User: A tryptophan flanked by an arginine and a phenylalanine marks a strand of my target, a DNA cytosine methyltransferase from Actinomycetes. What would suit it in a 64-residue minibinder?

Target: MARRTAPPRYRTETRVLDAADFGHAQHRRRWFLVATRDARVDLTPPAPTFVPATDVLDEHLGKRVTRRLYVADQIEAITDPDVPHLVTYRRHARPRRADQHRLATITAGGNHHAVATVTSDGTAWHRMLTNRECARAQGFDDEHVFVGKAAEVKRQIGNAVPTNIAAWLGTRVADALTTTTHWAA

Starting binder: MNNIKPYTVKDDDGKELQFFRFNKEGFIFVNENDGDDDDVKPMLYTDEEIDKLYKKFMKLIKKS

Predicted complex (target, then binder):
Amino acid sequence: MARRTAPPRYRTETRVLDAADFGHAQHRRRWFLVATRDARVDLTPPAPTFVPATDVLDEHLGKRVTRRLYVADQIEAITDPDVPHLVTYRRHARPRRADQHRLATITAGGNHHAVATVTSDGTAWHRMLTNRECARAQGFDDEHVFVGKAAEVKRQIGNAVPTNIAAWLGTRVADALTTTTHWAA
Amino acid sequence: MNNIKPYTVKDDDGKELQFFRFNKEGFIFVNENDGDDDDVKPMLYTDEEIDKLYKKFMKLIKKS
């Protein structure tokens, strides 16, 4: 039986990876293509880990809700007092306890993520995520300095590859390349 | 955490890809999207298309 495959100039591997499986407090599914000339790269993911949104959120309540917000239905659905909830500026979204869930995908454009808390006295509090909180969700440490206006900084954050995935991919490529390079002559 | 910086390259259809270089022989493409799509699909490229993207990437690195 004749084989139709010829070796490509590049060996490629593709996979959809979710940052949430790599210790990020964010669900973020992206596809990755890894290309090398000589090595086959194994992209089988490691066992997933869970890190809740509270690990990347600051502990302040924000502003008291004094008028009906676009997300009022989600705020009104909060049943656990004094616990921050993730609120997304999308139709029909439900509030999620920030200590039990990851953030939804942090994007380069727009600002869709908020935190709402109903304190035990019944007062509702609300704030948008800060760029620093978004950066933590992508794995940037707090010492990382971003340059530009707030929207430009958000674009840099939203366009980044989450740092745990980037580090893991680097080790997979490095391991594959070190096992094949001694025959290059 | 790491020293890997992404570079943005457009394919012939205008789709933005981010490139990461690990060494002379290894690199990664990431399909950029705005994160609003729940149905993430891999984009298949031919060897010719990959080589073209690689050459664009190498021009960016040489200019930096």
């Amino acid at each position: 039986m004749a084989r139709r495959t010829a070796p490509p100039r590049y060996r490629t591997e593709t996979r959809v990876l979710d940052a949430a499986d790599f210790g990020h407090a964010q669900h973020r599914r992206r596809w990755f293509l890894v290309a090398t000339r000589d090595a086959r790269v194994d992209l089988t993911p490691p066992a997933p880990t869970f890190v809740p949104a509270t690990d990347v959120l600051d502990e302040h309540l924000g502003k008291r809700v004094t008028r009906r917000l676009y997300v009022a239905d989600q705020i009104e659905a909060i049943t656990d007092p004094d616990v921050p909830h993730l609120v997304t500026y999308r139709r029909h979204a439900r509030p999620r306890r920030a200590d039990q869930h990851r953030l939804a995908t942090i994007t380069a454009g727009g600002n869709h993520h908020a935190v709402a808390t109903v304190t035990s006295d019944g007062t509702a509090w609300h704030r948008m995520l800060t760029n620093r909180e978004c950066a933590r969700a992508q794995g940037f440490d707090d010492e990382h300095v971003f340059v530009g206006k707030a929207a430009e900084v958000k674009r840099q954050i939203g366009n980044a590859v989450p740092t745990n995935i980037a580090a893991w991919l680097g080790t997979r490529v490095a391991d594959a390349l070190t096992t094949t390079t001694h025959w290059a002559a | 955490m790491n020293n890997i910086k992404p570079y943005t390259v457009k394919d012939d259809d205008g789709k933005e890809l981010q490139f990461f270089r690990f060494n002379k022989e290894g690199f990664i493409f990431v399909n950029e999207n705005d994160g609003d799509d729940d149905d993430v699909k891999p984009m298949l490229y031919t060897d010719e298309e990959i080589d073209k993207l690689y050459k664009k990437f190498m021009k960016l690195i040489k200019k930096s």

Reply: Such a strand offers aromatic surface, charge and backbone hydrogen bonds. All structures and binding outcomes here are predicted from modeled complexes, not measured. Each round is compared with the baseline, the best design so far.

User: What does p.Val30Ala do in the binder's third strand?

Reply: It is expected to help, and becomes the baseline. The starting design has no reliable placement, whereas Ala30 settles against target Phe32. Perhaps the smaller side chain lets the strands approach.

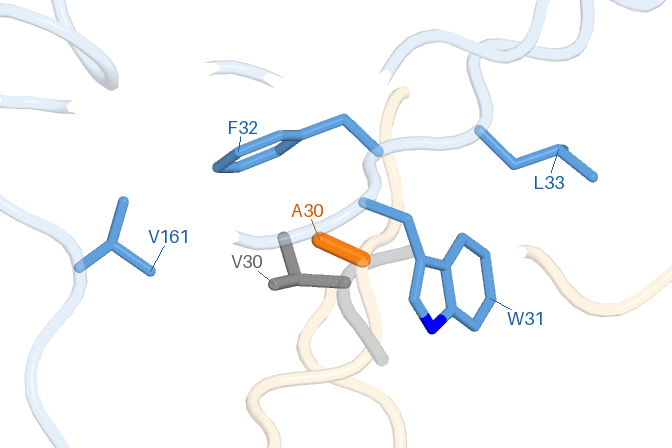
Position 30 with p.Val30Ala near target Trp31 and Phe32, with the old side chain gray, the new orange and target residues blue. The close-ups each come from a single predicted structure, whose polar contacts are dashed; the description keeps to bonds found in a majority of the models.

User: And p.Met43Lys/p.Asp47Ser, in a loop and the helix?

Reply: The pair is predicted to stabilize the complex and is kept. Lys43 rests on target Trp31 as methionine did. Ser47 retains the hydrogen bond to target Tyr10's backbone but sheds aspartate's packing there. Neither substitution can be credited alone.

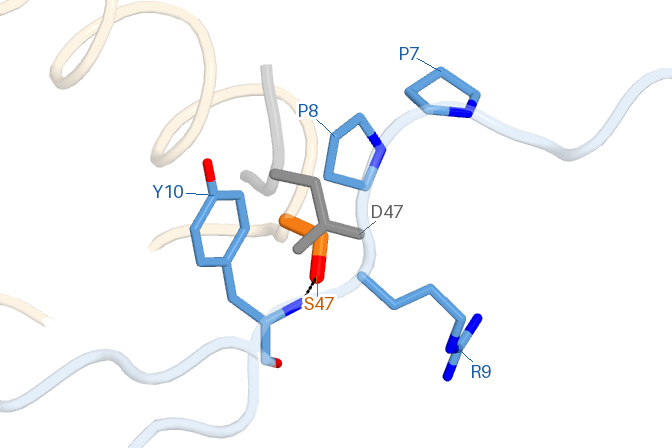
The p.Asp47Ser substitution beside target Arg9 and Tyr10.

User: What about p.Glu25Asp/p.Glu32Ala, both in loops?

Reply: This design is predicted to bind more tightly and takes over as baseline. Asp25 keeps the backbone bond with target Arg37 and reaches target Leu177. Shortening it may ease repulsion from target Asp38. Ala32 gives up contact with target Asn159.

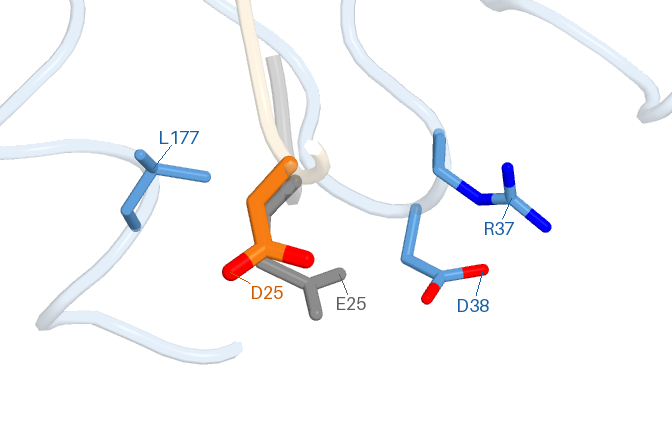
Target Arg37, Asp38 and Leu177 around p.Glu25Asp.

User: Then p.Asp25Met?

Reply: It is expected to hurt, so Asp25 stays. Methionine only grazes target Arg37 and Asp38, losing the backbone bond and the Leu177 contact. Removing the charge is apparently not enough.

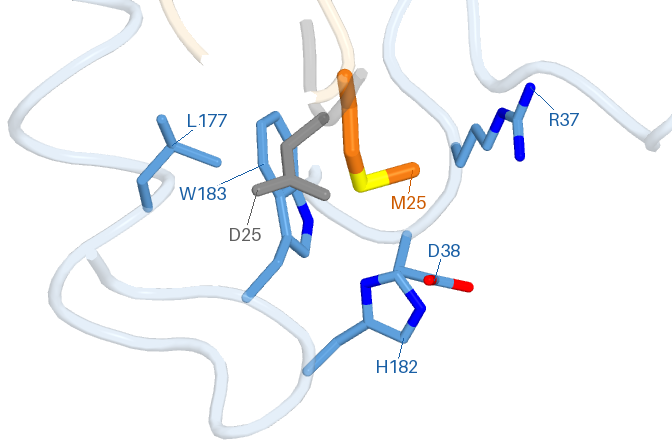
The p.Asp25Met substitution near target Arg37, Asp38 and Leu177.

User: How does p.Gly26Val/p.Asp38Glu fare?

Reply: It is predicted to destabilize the complex and is dropped. In the third strand, Val26 adds packing against target Thr36, Val173 and Leu177, while binder position 38 stays unengaged. Binder Phe20 loses contacts, though glycine's backbone freedom could also matter.

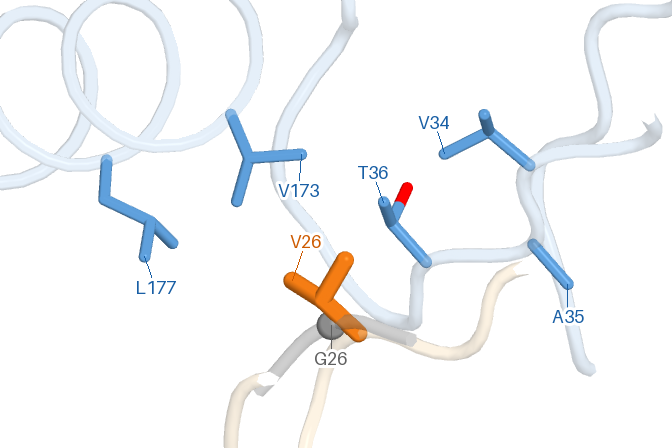
Target Thr36, Val173 and Leu177 around p.Gly26Val.

User: What of p.Lys43Tyr/p.Ser47Trp?

Reply: Much weaker binding is predicted, and the baseline stands. Tyr43 still meets target Trp31. Trp47 covers target Pro8 through Tyr10 but loses serine's hydrogen bond. The binder shifts, suggesting that the added bulk fits poorly.

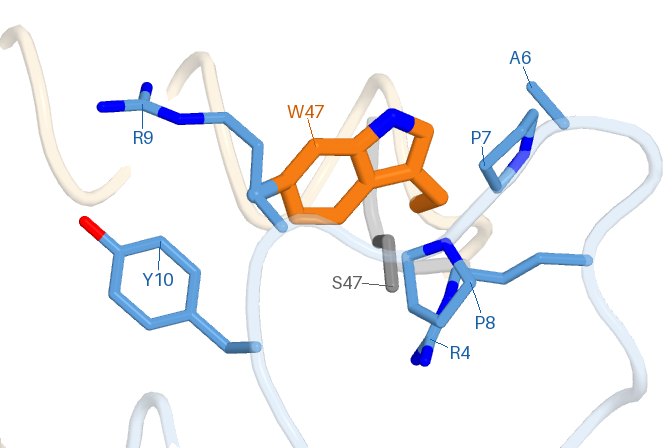
The p.Ser47Trp substitution beside target Pro8, Arg9 and Tyr10.

User: And p.Phe27Tyr/p.Asp51Thr?

Reply: These are expected to hurt badly and are discarded. Third-strand Tyr27 keeps its backbone bond with target Ala35 but stops packing against it. In the helix, Thr51 loses aspartate's hydrogen bond to target Tyr10. Both may loosen the hold around that tyrosine.

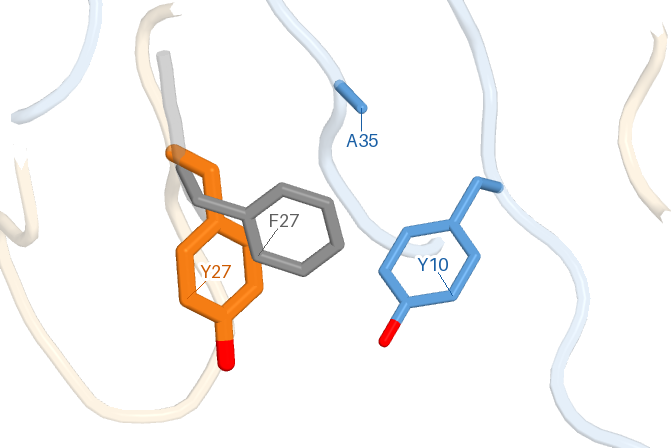
Target Tyr10 and Ala35 beside p.Phe27Tyr.

User: What happens with the loop substitutions p.Asp36Tyr/p.Pro42Gln?

Reply: Predicted binding weakens, so neither is kept. Tyr36 gains packing on target Thr107, but Gln42 loses proline's contact with target Thr14, and binder Lys15 and Leu17 leave target Trp31. Proline's rigidity may help organize this patch.

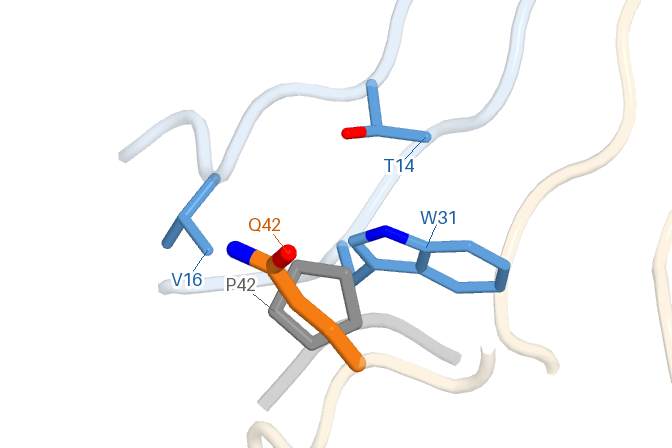
The p.Pro42Gln substitution near target Thr14, Val16 and Trp31.

User: And p.Lys15Gly/p.Phe20Ile, in the second strand?

Reply: They are predicted to destabilize the complex and are set aside. Gly15 cannot reach target Trp31 as lysine did. Ile20 keeps target Phe32 and Val161 but loses Ala166 and Leu169. Glycine may also weaken the strand itself.

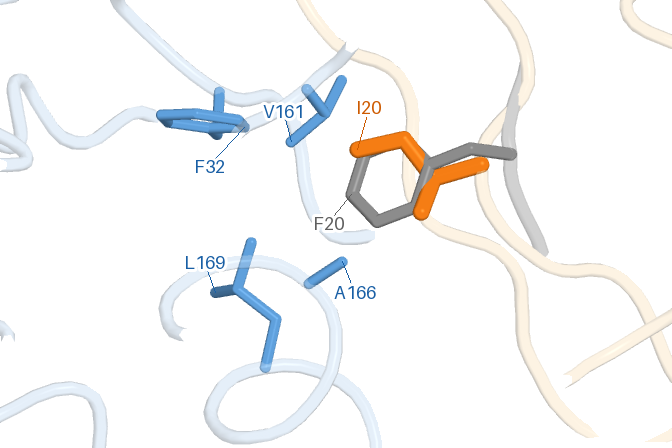
Target Phe32, Val161, Ala166 and Leu169 around p.Phe20Ile.

User: What about p.Ala30Glu/p.Glu48Gln?

Reply: The pair is expected to hurt greatly, leaving the baseline unchanged. Glu30 adds a salt bridge to target Arg30, but binder Asp51 loses target Tyr10. Helix position 48 skims target Pro7 either way. A charge beside target Phe32 may cost more than the bridge returns.

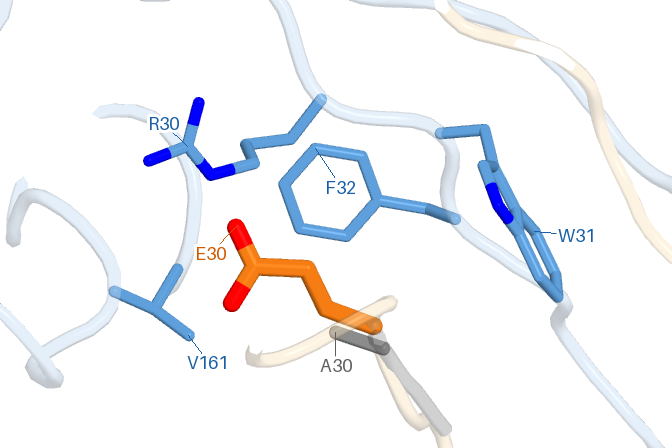
The p.Ala30Glu substitution beside target Arg30 and Phe32.

User: How about p.Lys41Glu/p.Phe57Ala?

Reply: Tighter binding is predicted, making this the baseline. Where lysine only brushed target Trp31, loop residue Glu41 forms a hydrogen bond to it through its backbone. Helix position 57 remains off the interface. Binder Ile28 gains target Phe32 as Phe20 leaves it, so Phe20's losses alone probably do not explain earlier setbacks.

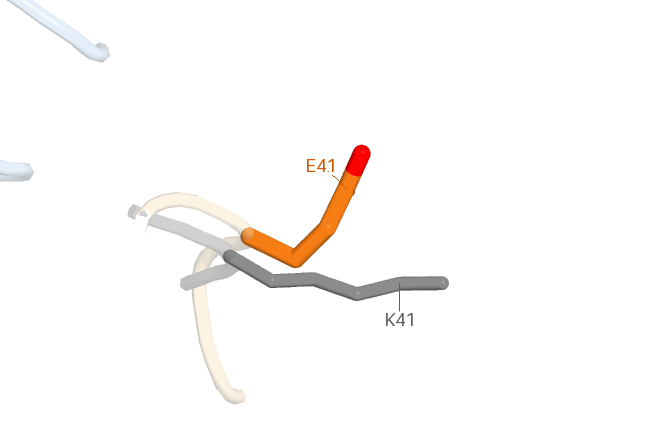
The p.Lys41Glu substitution, with no target residue close enough to draw.

User: And p.Asp25Met/p.Ala30Tyr?

Reply: This is expected to hurt and is not adopted. Met25 keeps the backbone bond with target Arg37 this time. Tyr30 hydrogen-bonds to target Arg28 and spreads over Arg30, Phe32 and Val161. However, binder Gln18 and Asn31 lose their bonds to target Arg30, which suggests crowding.

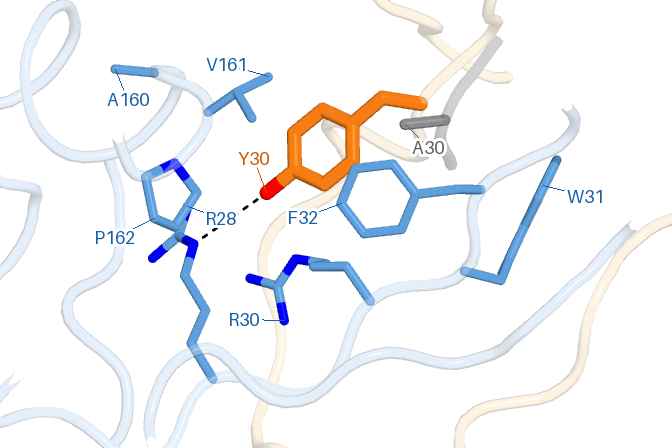
Target Arg28, Arg30, Phe32 and Val161 around p.Ala30Tyr.

User: What does p.Leu17Lys/p.Phe29Tyr do?

Reply: It is predicted to destabilize the complex severely and is dropped. No dependable binding arrangement remains. These strand residues previously packed against target Trp31 and Leu33, respectively, so added polarity may be unwelcome at either or both.

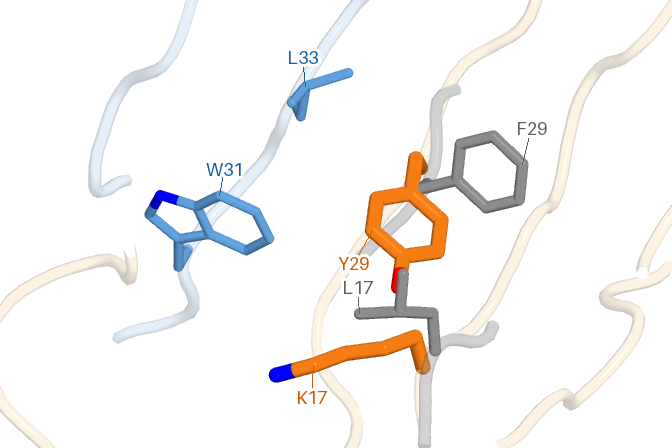
The p.Leu17Lys/p.Phe29Tyr substitutions with target Trp31 and Leu33.

User: And p.Asn31Leu/p.Asp34Glu?

Reply: The design is predicted to bind more weakly, so the baseline holds. Third-strand Asn31 hydrogen-bonded to target Arg30 and Trp31, whereas leucine merely packs against Phe32. The binder shifts, and loop residue Glu34's new backbone bond to target Arg30 apparently cannot compensate.

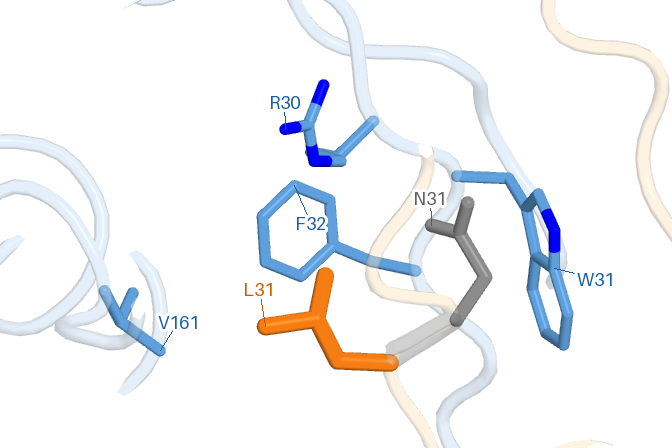
Target Arg30, Trp31 and Phe32 beside p.Asn31Leu.

User: What about p.Lys15Asp/p.Phe27Tyr?

Reply: These are expected to hurt and are left behind. Asp15 loses target Trp31, while Tyr27 preserves phenylalanine's contacts. Binder Gln18 and Asn31 also lose bonds to target Arg30. Tyrosine's own share is unclear, since it has not appeared alone.

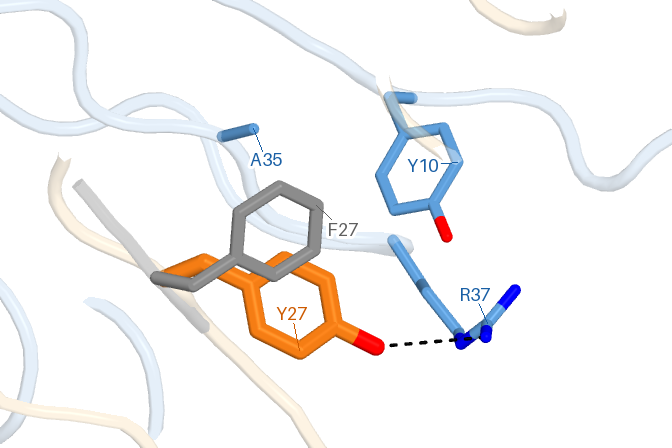
The p.Phe27Tyr substitution near target Tyr10, Ala35 and Arg37.

User: How does p.Phe29Ile/p.Asn33Pro fare?

Reply: It is predicted to bind far more tightly and becomes the baseline. Ile29 keeps the backbone bond with target Leu33 without the ring's packing. Pro33 brings a previously unengaged loop position against target Arg30 and Asn159, and binder Met1 gains target Ala166 and Leu169. Isoleucine favors strands and proline stiffens loops, so either could contribute.

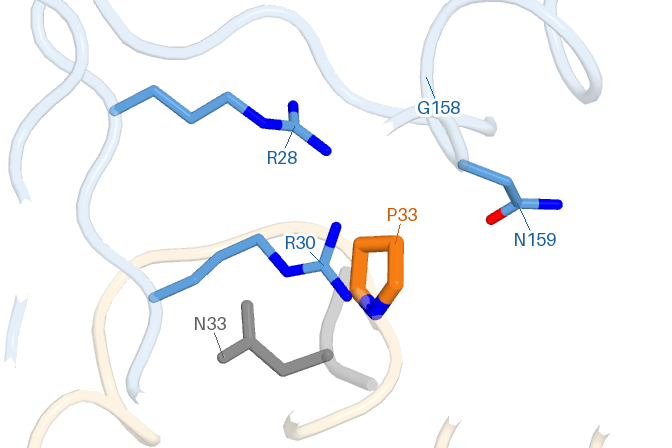
Target Arg30 and Asn159 beside p.Asn33Pro.

User: And p.Asn3Leu/p.Phe27Leu?

Reply: A large loss of stability is predicted for the complex, so both are dropped. Loop position 3 has no lasting target contact before or after. Leu27 retains target Tyr10 and Ala35, but binder Met1 and Ile28 lose contacts. Leucine may replace the flat ring poorly.

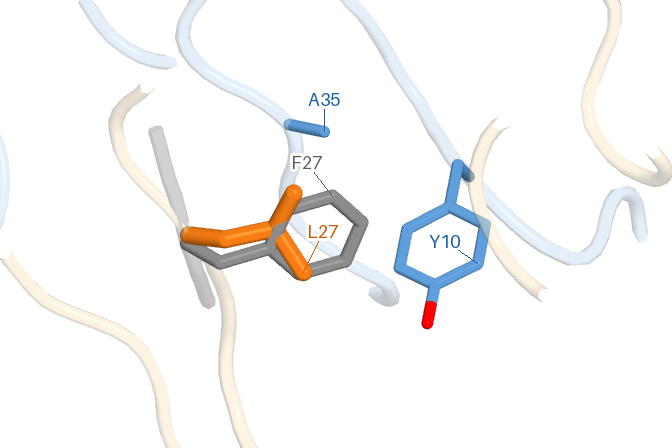
The p.Phe27Leu substitution beside target Tyr10 and Ala35.

User: What about p.Glu16Leu, in the second strand?

Reply: It is expected to hurt, and Glu16 stays. Neither side chain engages the target, so direct contacts do not explain this. Binder Met1 loses its hold and Phe22 leaves target Leu177, hinting at an indirect effect.

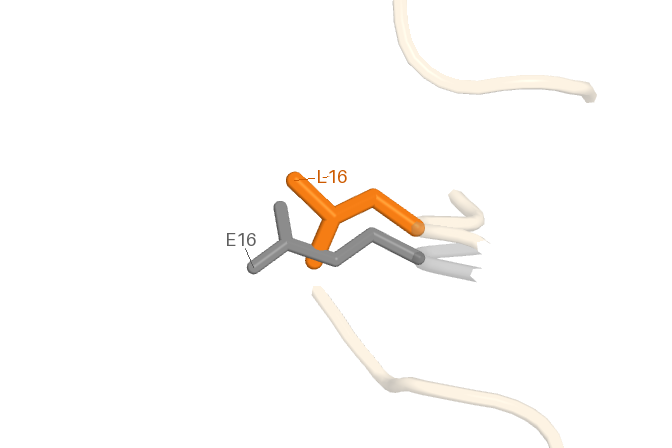
The p.Glu16Leu substitution, with no target residue near enough to draw.

User: Which design is best overall, and what does this target want?

Reply: The best is the baseline established by p.Phe29Ile/p.Asn33Pro, which also carries p.Glu25Asp, p.Val30Ala, p.Glu32Ala, p.Lys41Glu, p.Met43Lys, p.Asp47Ser and p.Phe57Ala. It is predicted to bind far more tightly than the start, with a confidently modeled interface.

Final binder: MNNIKPYTVKDDDGKELQFFRFNKDGFIIANAPDGDDDDVEPKLYTSEEIDKLYKKAMKLIKKS

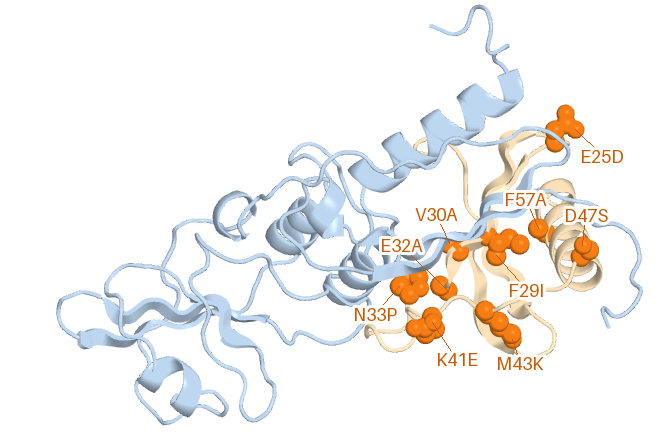
The whole final complex, with the target pale blue, the binder pale orange and side chains that differ from the start as orange spheres.

The predictions favor backbone pairing, with binder Asp25, Phe27, Ile29 and Asn31 bonding to target Arg37, Ala35, Leu33 and Trp31, respectively. Along that stretch they prefer a short acidic residue at 25, phenylalanine at 27, a nonpolar residue at 29, a small one at 30 and a hydrogen-bonding amide at 31.

Around it, they favor nonpolar cover: binder Leu17 and Pro42 on target Trp31, Ile28 on Phe32, Pro33 against Arg30 and Asn159, and Met1 and Phe22 on the helix spanning Ala166 to Leu177. Polar support comes from binder Gln18 at target Arg30 and binder Asp51 at target Arg9 and Tyr10.

Since most substitutions come in pairs, individual preferences remain tentative. The predictions argue against bulk at binder positions 26, 30 and 47, charge at 17 or 30, methionine at 25, and adding contacts at the expense of the paired strand's hydrogen bonds.